The binder, a nanobody, covers a surface of strands and loops on a DUF5004 domain-containing protein from unclassified Bacteroides, where aromatic and aliphatic side chains lie among charged ones. Every structure and binding effect described here comes from computation, not measurement.

Target sequence: MKTIKYISLLLIAILGLSSCQDDDYEVGTPFNKVEGVMGDWSVKSVLLMNEAGEQMDITSYFDFATFKINFKDDNTFEVTGNAPDFIGMATGTWSLDDAEAPMTVLLKNGDAKSQFGLVAPPRKGTNLKIKYVRMVGDEAIATYIYELSQN

Starting nanobody: QVQLQESGGGLVQAGGSLRLSCAASGRTSSSFDYGWFRQAPGKEREFVTAIIGAFGSTNYADSVKGRFTISRDNAKNTAYLQMNSLKPEDTAVYYCAGGLIFDGSGGLYFDYWGQGTQVTVSS

Folding the sequences together gives this model.
Amino acid sequence: MKTIKYISLLLIAILGLSSCQDDDYEVGTPFNKVEGVMGDWSVKSVLLMNEAGEQMDITSYFDFATFKINFKDDNTFEVTGNAPDFIGMATGTWSLDDAEAPMTVLLKNGDAKSQFGLVAPPRKGTNLKIKYVRMVGDEAIATYIYELSQN
Amino acid sequence: QVQLQESGGGLVQAGGSLRLSCAASGRTSSSFDYGWFRQAPGKEREFVTAIIGAFGSTNYADSVKGRFTISRDNAKNTAYLQMNSLKPEDTAVYYCAGGLIFDGSGGLYFDYWGQGTQVTVSS
Repeated sequence: MKTIKYISLLLIAILGLSSCQDDDYEVGTPFNKVEGVMGDWSVKSVLLMNEAGEQMDITSYFDFATFKINFKDDNTFEVTGNAPDFIGMATGTWSLDDAEAPMTVLLKNGDAKSQFGLVAPPRKGTNLKIKYVRMVGDEAIATYIYELSQN
Repeated sequence: QVQLQESGGGLVQAGGSLRLSCAASGRTSSSFDYGWFRQAPGKEREFVTAIIGAFGSTNYADSVKGRFTISRDNAKNTAYLQMNSLKPEDTAVYYCAGGLIFDGSGGLYFDYWGQGTQVTVSS
């Protein structure tokens, strides 16, 4: 399993025609997306995106700053403040839909289940960007992009 | 696609309280955005409050802060406006709005609107 992942990463580096300086990637060391989600997060910004892909920063229009979420290394999570509805619970367990190419964080507490989208692969040391798509029927009409920063 | 229906308007004495409801029907999302606007006779429609469905985050007009509270019940697809310490200047038709959107050049607006419910505050 590790070998397939690192072969794919090496192919990407080769396709990029990167310099030999970029060859200092550690072969065999797993890139763990779980570590990119782990942490104690608060809202840095909220963008509203329209159907044309144009974005507006709505952070100052609403009281987003009270939301905090901690994703722990024992696969539990804990929310304080005003949680988004797509979280749906104050505590529970979390997992990724795919450990190598995650697009969705899955939340569970007993019979309660929820999920939210990832904008980009989560990486340790970077902000966590999540999304919620507002649908009318099968059509996405608006997307909320939440940028979270470590506390 | 989405229909909004207000209820709960009426006549109330100054200092009294009233709760408006806005039922959303049709194809709604689980985290639908709501707003309340009002229009007094001969005046422009003005913003009262809004709630972002995904976060429950709110914004209140200064004229109603501390007196009005927006809330929602996503299981019922319903938003509420609790109006306390009502004043005669709160007399207006109150409109529910839903589905916050950005049009690129015009800023923020709501896609869906109700028919309005009259609130009259007598002195």

Residues are numbered sequentially along each chain, not by an antibody scheme. Every mutation is in the binder, and each variant is built on and compared with the running best, initially the starting nanobody.

What happens with isoleucine in place of Thr28 in CDR1 and serine in place of Gly104 in CDR3? Predicted affinity increases. Position 28 has no lasting target contact before or after, and position 104 goes from grazing target Asn50 and Glu54 to grazing only Glu54. Binder Arg27 gains a backbone hydrogen bond with target Gly137, perhaps through a loop adjustment, but neither mutation can be credited alone. Both carry forward.

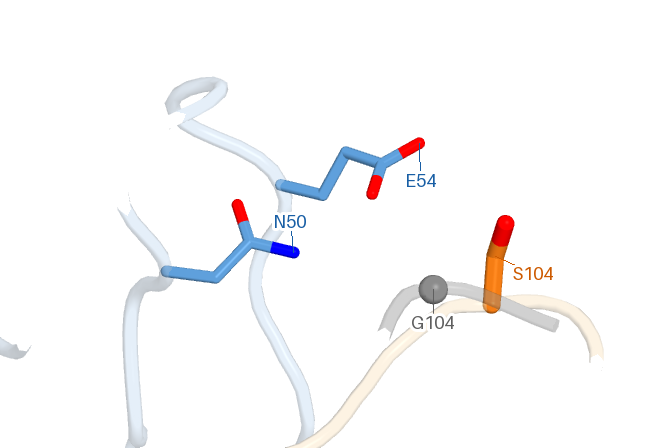
Serine (orange) in place of Gly104 (gray), with target Asn50 and Glu54 (blue). Dashes in these pictures mark polar contacts in a single prediction; only those that persist from model to model count as bonds in the text.

How does leucine in place of Phe102 in CDR3 fare? It brings a large predicted gain. Leucine keeps the backbone hydrogen bond to target Asn50 and the packing against Glu54, Gln55 and Met56, but gives up packing against Leu48 and Asn50. Elsewhere, binder Phe55 reaches target Val43. The smaller side chain may let the nanobody settle better, though the contacts hardly explain so large a change. Leu102 joins the running best.

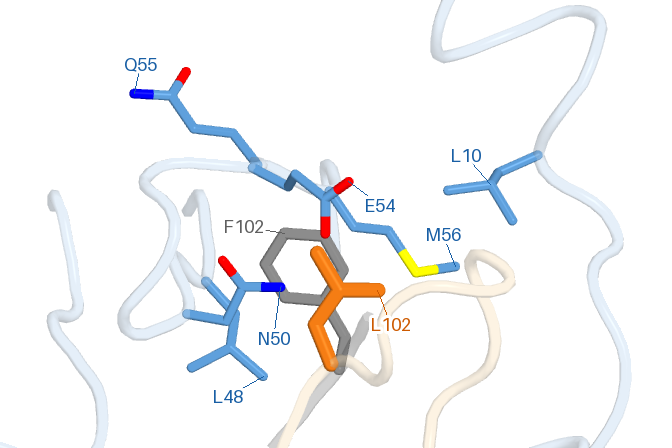
Leucine in place of Phe102, with the earlier binder overlaid on the new pose, beside target Leu48, Asn50, Glu54, Gln55 and Met56.

What follows from methionine in place of Ala50 and tyrosine in place of Phe55, both in CDR2? The modelled interaction gets much weaker. Ala50 rests against target Phe62, and Phe55 sits among target Val43, Phe67, Phe86 and Tyr146. The variant has no reliable pose. Extra bulk or a buried hydroxyl could be responsible, and neither mutation is kept.

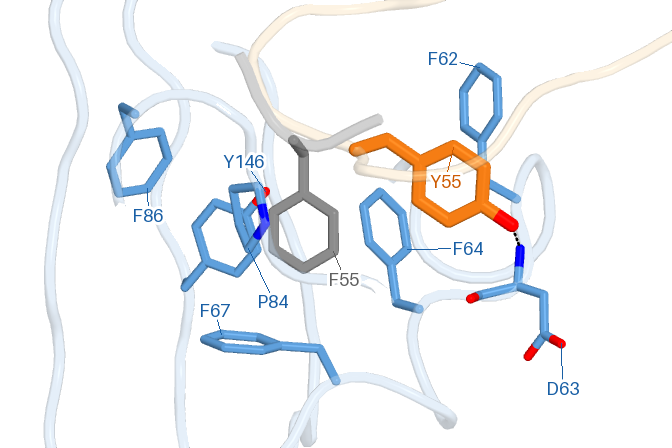
Tyrosine in place of Phe55, with target Phe64, Phe67, Phe86 and Tyr146.

What does tryptophan in place of Asn59 in CDR2 do? It is expected to reduce affinity sharply. Asparagine lies against target Met1 and Phe62 and hydrogen-bonds to the backbone of Lys2 and Tyr61. The bulky indole probably cannot reproduce those bonds, although the variant's placement is too uncertain to tell. Asn59 stays.

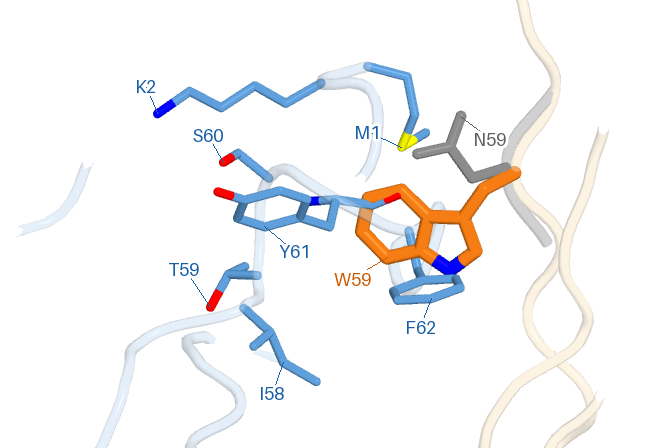
Tryptophan in place of Asn59, overlaid on the earlier pose, with target Met1, Lys2, Tyr61 and Phe62.

And serine in place of Gly106 in CDR3? The predicted loss is large. Glycine only brushes target Ser8 and Met56, and serine holds no steady contact. Yet the pose shifts, separating binder Val2 from target Val136 and binder Arg27 from target Gly137. Glycine, which is retained, may permit a loop shape that serine disfavors.

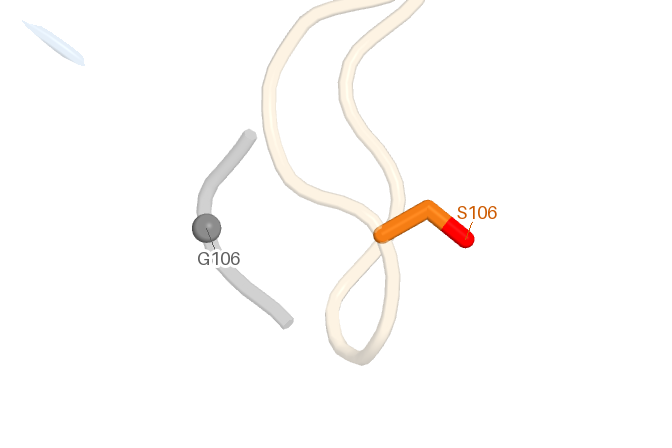
Serine in place of Gly106, with the earlier binder overlaid on the new pose and no target residue near enough to draw.

What comes of leucine in place of Ile52 with glycine in place of Ala54, in CDR2? Predicted affinity decreases steeply. Leucine touches the same target rings as isoleucine: Phe62, Phe64 and Tyr144. Glycine trades alanine's packing against target Tyr132 for a backbone hydrogen bond with Asp85, while binder Val2 loses target Val136. This variant cannot separate the two mutations, and both are dropped.

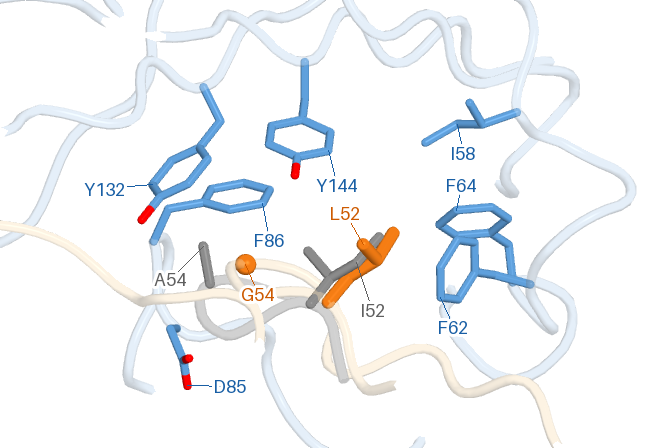
Leucine in place of Ile52 and glycine in place of Ala54, with target Phe62, Phe64, Asp85, Tyr132 and Tyr144.

What about leucine in place of Ile52 alone? It is predicted to impair binding severely, even with Ala54 intact. The three aromatic contacts persist, but binder Val2 loses its packing and binder Arg27 its backbone bond to target Gly137. New contacts by binder Ser31 and Ser57 apparently do not compensate. Isoleucine's branching near the backbone may seat the nanobody better, and Ile52 remains.

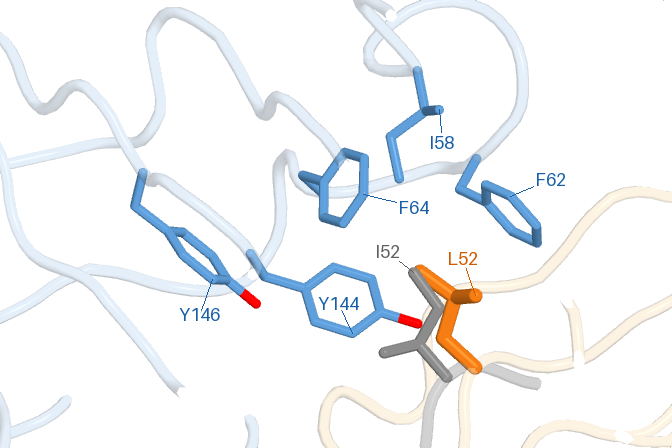
Leucine in place of Ile52, with target Phe62, Phe64 and Tyr144.

How does the design respond to methionine in place of Leu108 and asparagine in place of Tyr109, in CDR3? A large predicted loss results. Leucine spans target Met56, Ile58 and Tyr61, whereas methionine reaches only Tyr61, and binder Leu102 loses its bond to target Asn50. Branched leucine plausibly fills this hydrophobic patch better. Position 109 has no stable target contact either way, but tyrosine could support the loop. The running best is unchanged.

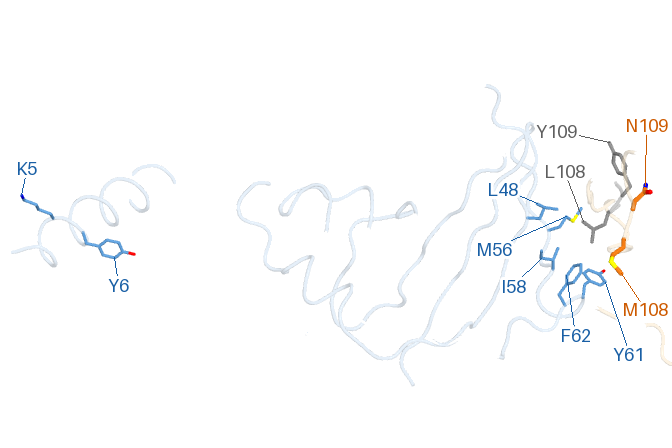
Methionine in place of Leu108 and asparagine in place of Tyr109, with target Met56, Ile58 and Tyr61.

What is the effect of valine in place of Thr58 in CDR2 and histidine in place of Leu100 in CDR3? Together they are expected to reduce affinity greatly. Thr58 pairs backbone to backbone with target Asp63, while Leu100 lies against target Leu48 and Phe62, its backbone bonded to Arg134. No dependable pose emerges, so a mismatch between polar histidine and hydrophobic neighbors is only a possibility. Neither mutation carries forward.

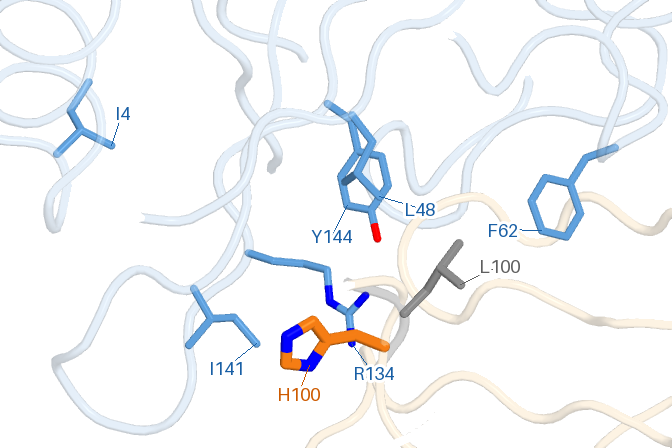
Histidine in place of Leu100, with target Leu48, Phe62 and Arg134.

Where do histidine in place of Ser31 in CDR1 and asparagine in place of Thr58 in CDR2 lead? The modelled interaction gets far weaker. Histidine adds packing against target Asp85 and Phe86 but lacks serine's backbone bond to Tyr132, and asparagine forfeits the backbone bond with target Asp63. The nanobody moves, losing target Val136 and Gly137. Added packing seems a poor exchange for these anchors, and the pair is discarded.

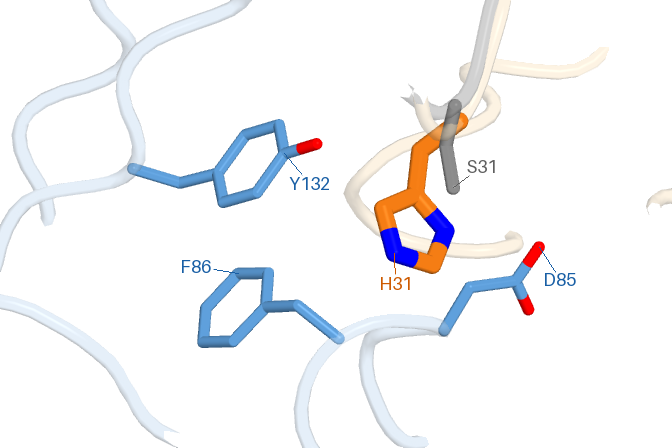
Histidine in place of Ser31, with target Asp85, Phe86 and Tyr132.

What if the binder has isoleucine in place of Ser30 in CDR1 and leucine in place of Ala50 in CDR2? Predicted affinity decreases sharply. Ser30 merely skims target Tyr132, while Ala50 meets target Phe62, where leucine might be crowded. The variant cannot be placed with confidence, leaving the cause open. The running best stands.

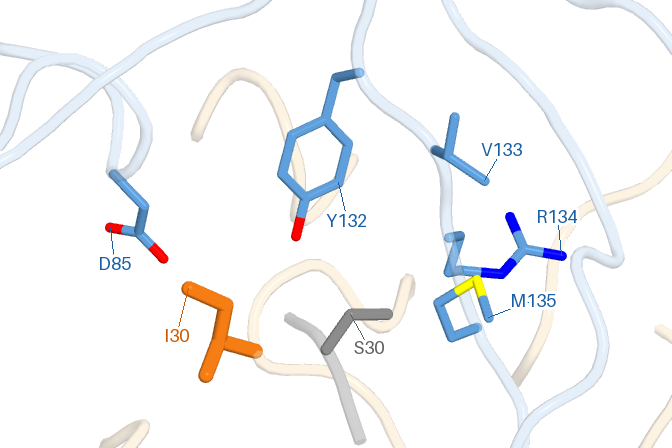
Isoleucine in place of Ser30, overlaid on the earlier pose, with target Asp85, Tyr132 and Met135.

How does leucine in place of Phe55 in CDR2 compare? It is predicted to impair binding greatly. Leucine keeps target Phe86 and Tyr146 but exchanges Val43 and Phe67 for Phe64, Pro84, Tyr144 and a backbone bond with Asp85. The pose shifts, and contacts with target Val136 and Gly137 disappear. Hydrophobicity alone appears insufficient in this pocket, and Phe55 is kept.

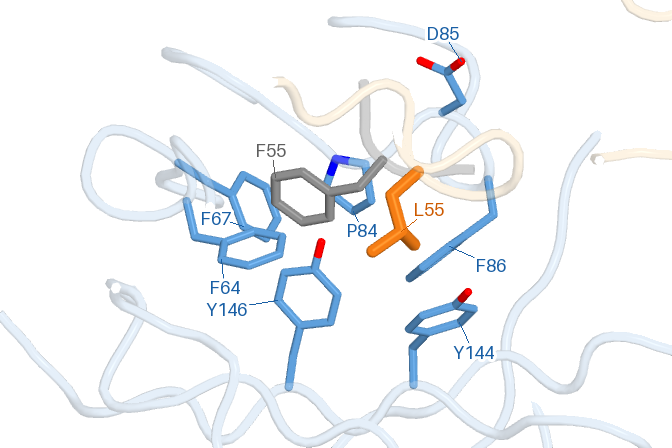
Leucine in place of Phe55, with target Phe64, Phe67, Asp85, Phe86 and Tyr146.

What results from serine in place of Asp33 in CDR1 and valine in place of Ala50 in CDR2? The pair gives a large predicted loss. Asp33 forms a salt bridge with target Arg134 and a hydrogen bond to Tyr144. Neutral serine cannot supply the charge, and valine may crowd target Phe62, but without a trustworthy pose both ideas remain inferences. Both mutations are set aside.

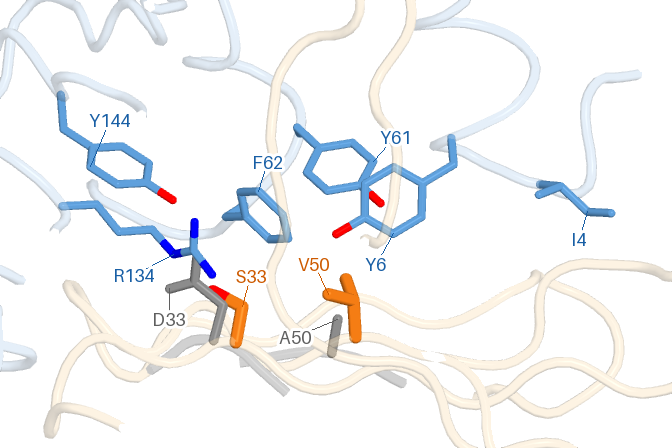
Serine in place of Asp33 and valine in place of Ala50, with target Phe62, Arg134 and Tyr144.

And glutamate in place of Phe55 in CDR2? It is expected to reduce affinity. Glutamate lies against target Phe64, Phe67, Pro84 and Tyr146 and hydrogen-bonds to Tyr146, but misses Val43 and Phe86. Burying a charge is probably costly, while the hydrogen bond may help explain why the predicted loss is smaller than with leucine. Phenylalanine stays.

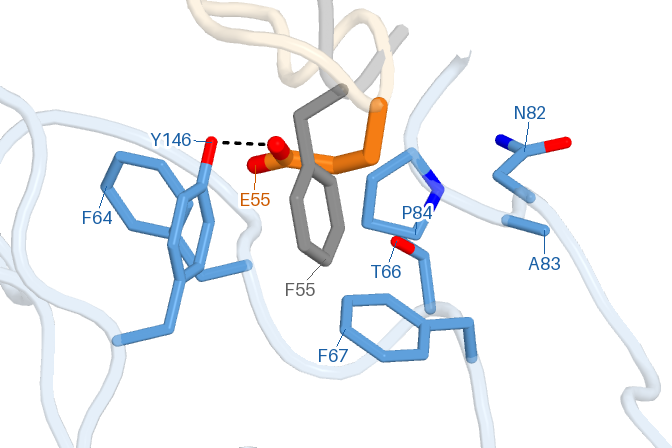
Glutamate in place of Phe55, with target Phe64, Phe67, Pro84 and Tyr146.

What happens with leucine in place of Ser29 in CDR1 and serine in place of Leu100 in CDR3? The modelled interaction gets much weaker. Ser29 scarcely reaches target Met135, whereas Leu100 covers target Leu48 and Phe62. A small polar residue would likely leave that patch unfilled, but the pose is unresolved and either mutation could contribute. Neither is adopted.

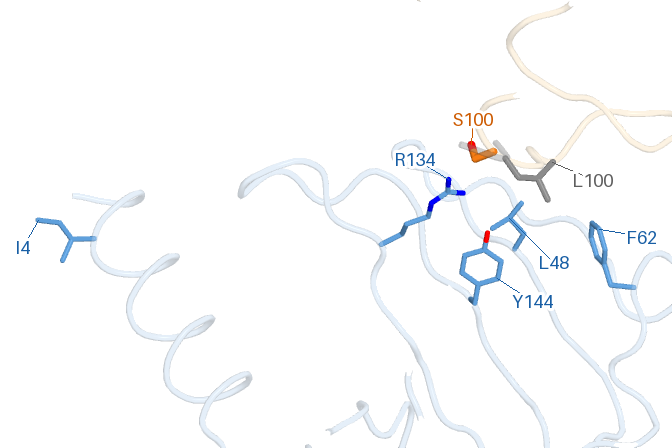
Serine in place of Leu100, with target Leu48, Phe62 and Arg134.

The best design overall has isoleucine in place of Thr28, leucine in place of Phe102 and serine in place of Gly104, for a large predicted gain over the start.

Final sequence: QVQLQESGGGLVQAGGSLRLSCAASGRISSSFDYGWFRQAPGKEREFVTAIIGAFGSTNYADSVKGRFTISRDNAKNTAYLQMNSLKPEDTAVYYCAGGLILDSSGGLYFDYWGQGTQVTVSS

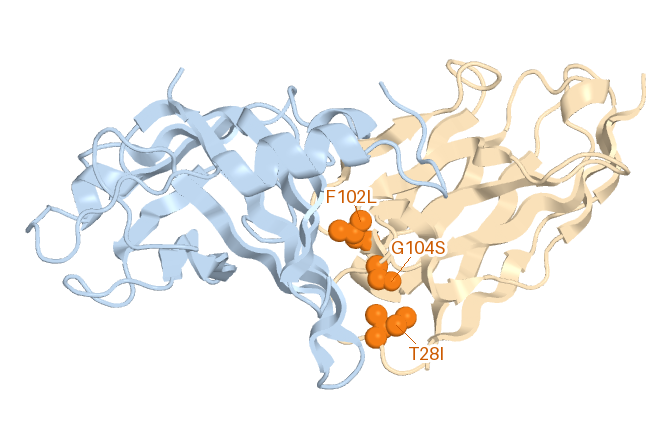
The final complex, with the target in pale blue, the binder in pale orange and side chains that differ from the start as orange spheres.

Against this target, the predictions favor closely fitted hydrophobic side chains: binder Phe55 in the aromatic pocket, Ile52 and Leu100 around target Phe62, and binder Leu108 across target Met56, Ile58 and Tyr61. They prefer leucine to phenylalanine at binder position 102, and favor Ile28 and Ser104 as a pair. The favored design also keeps its polar anchors: binder Asp33 with target Arg134, binder Arg72 and Asn74 with target Asp85, and binder Thr58 and Asn59 with the target backbone.

On the binder, the predictions argue against leucine at 52, leucine or glutamate at 55, tryptophan at 59 and serine at 106. Enlarging Ala50, making Leu100 polar, neutralizing Asp33 and replacing Leu108 also look unfavorable, though that evidence comes only from paired mutations.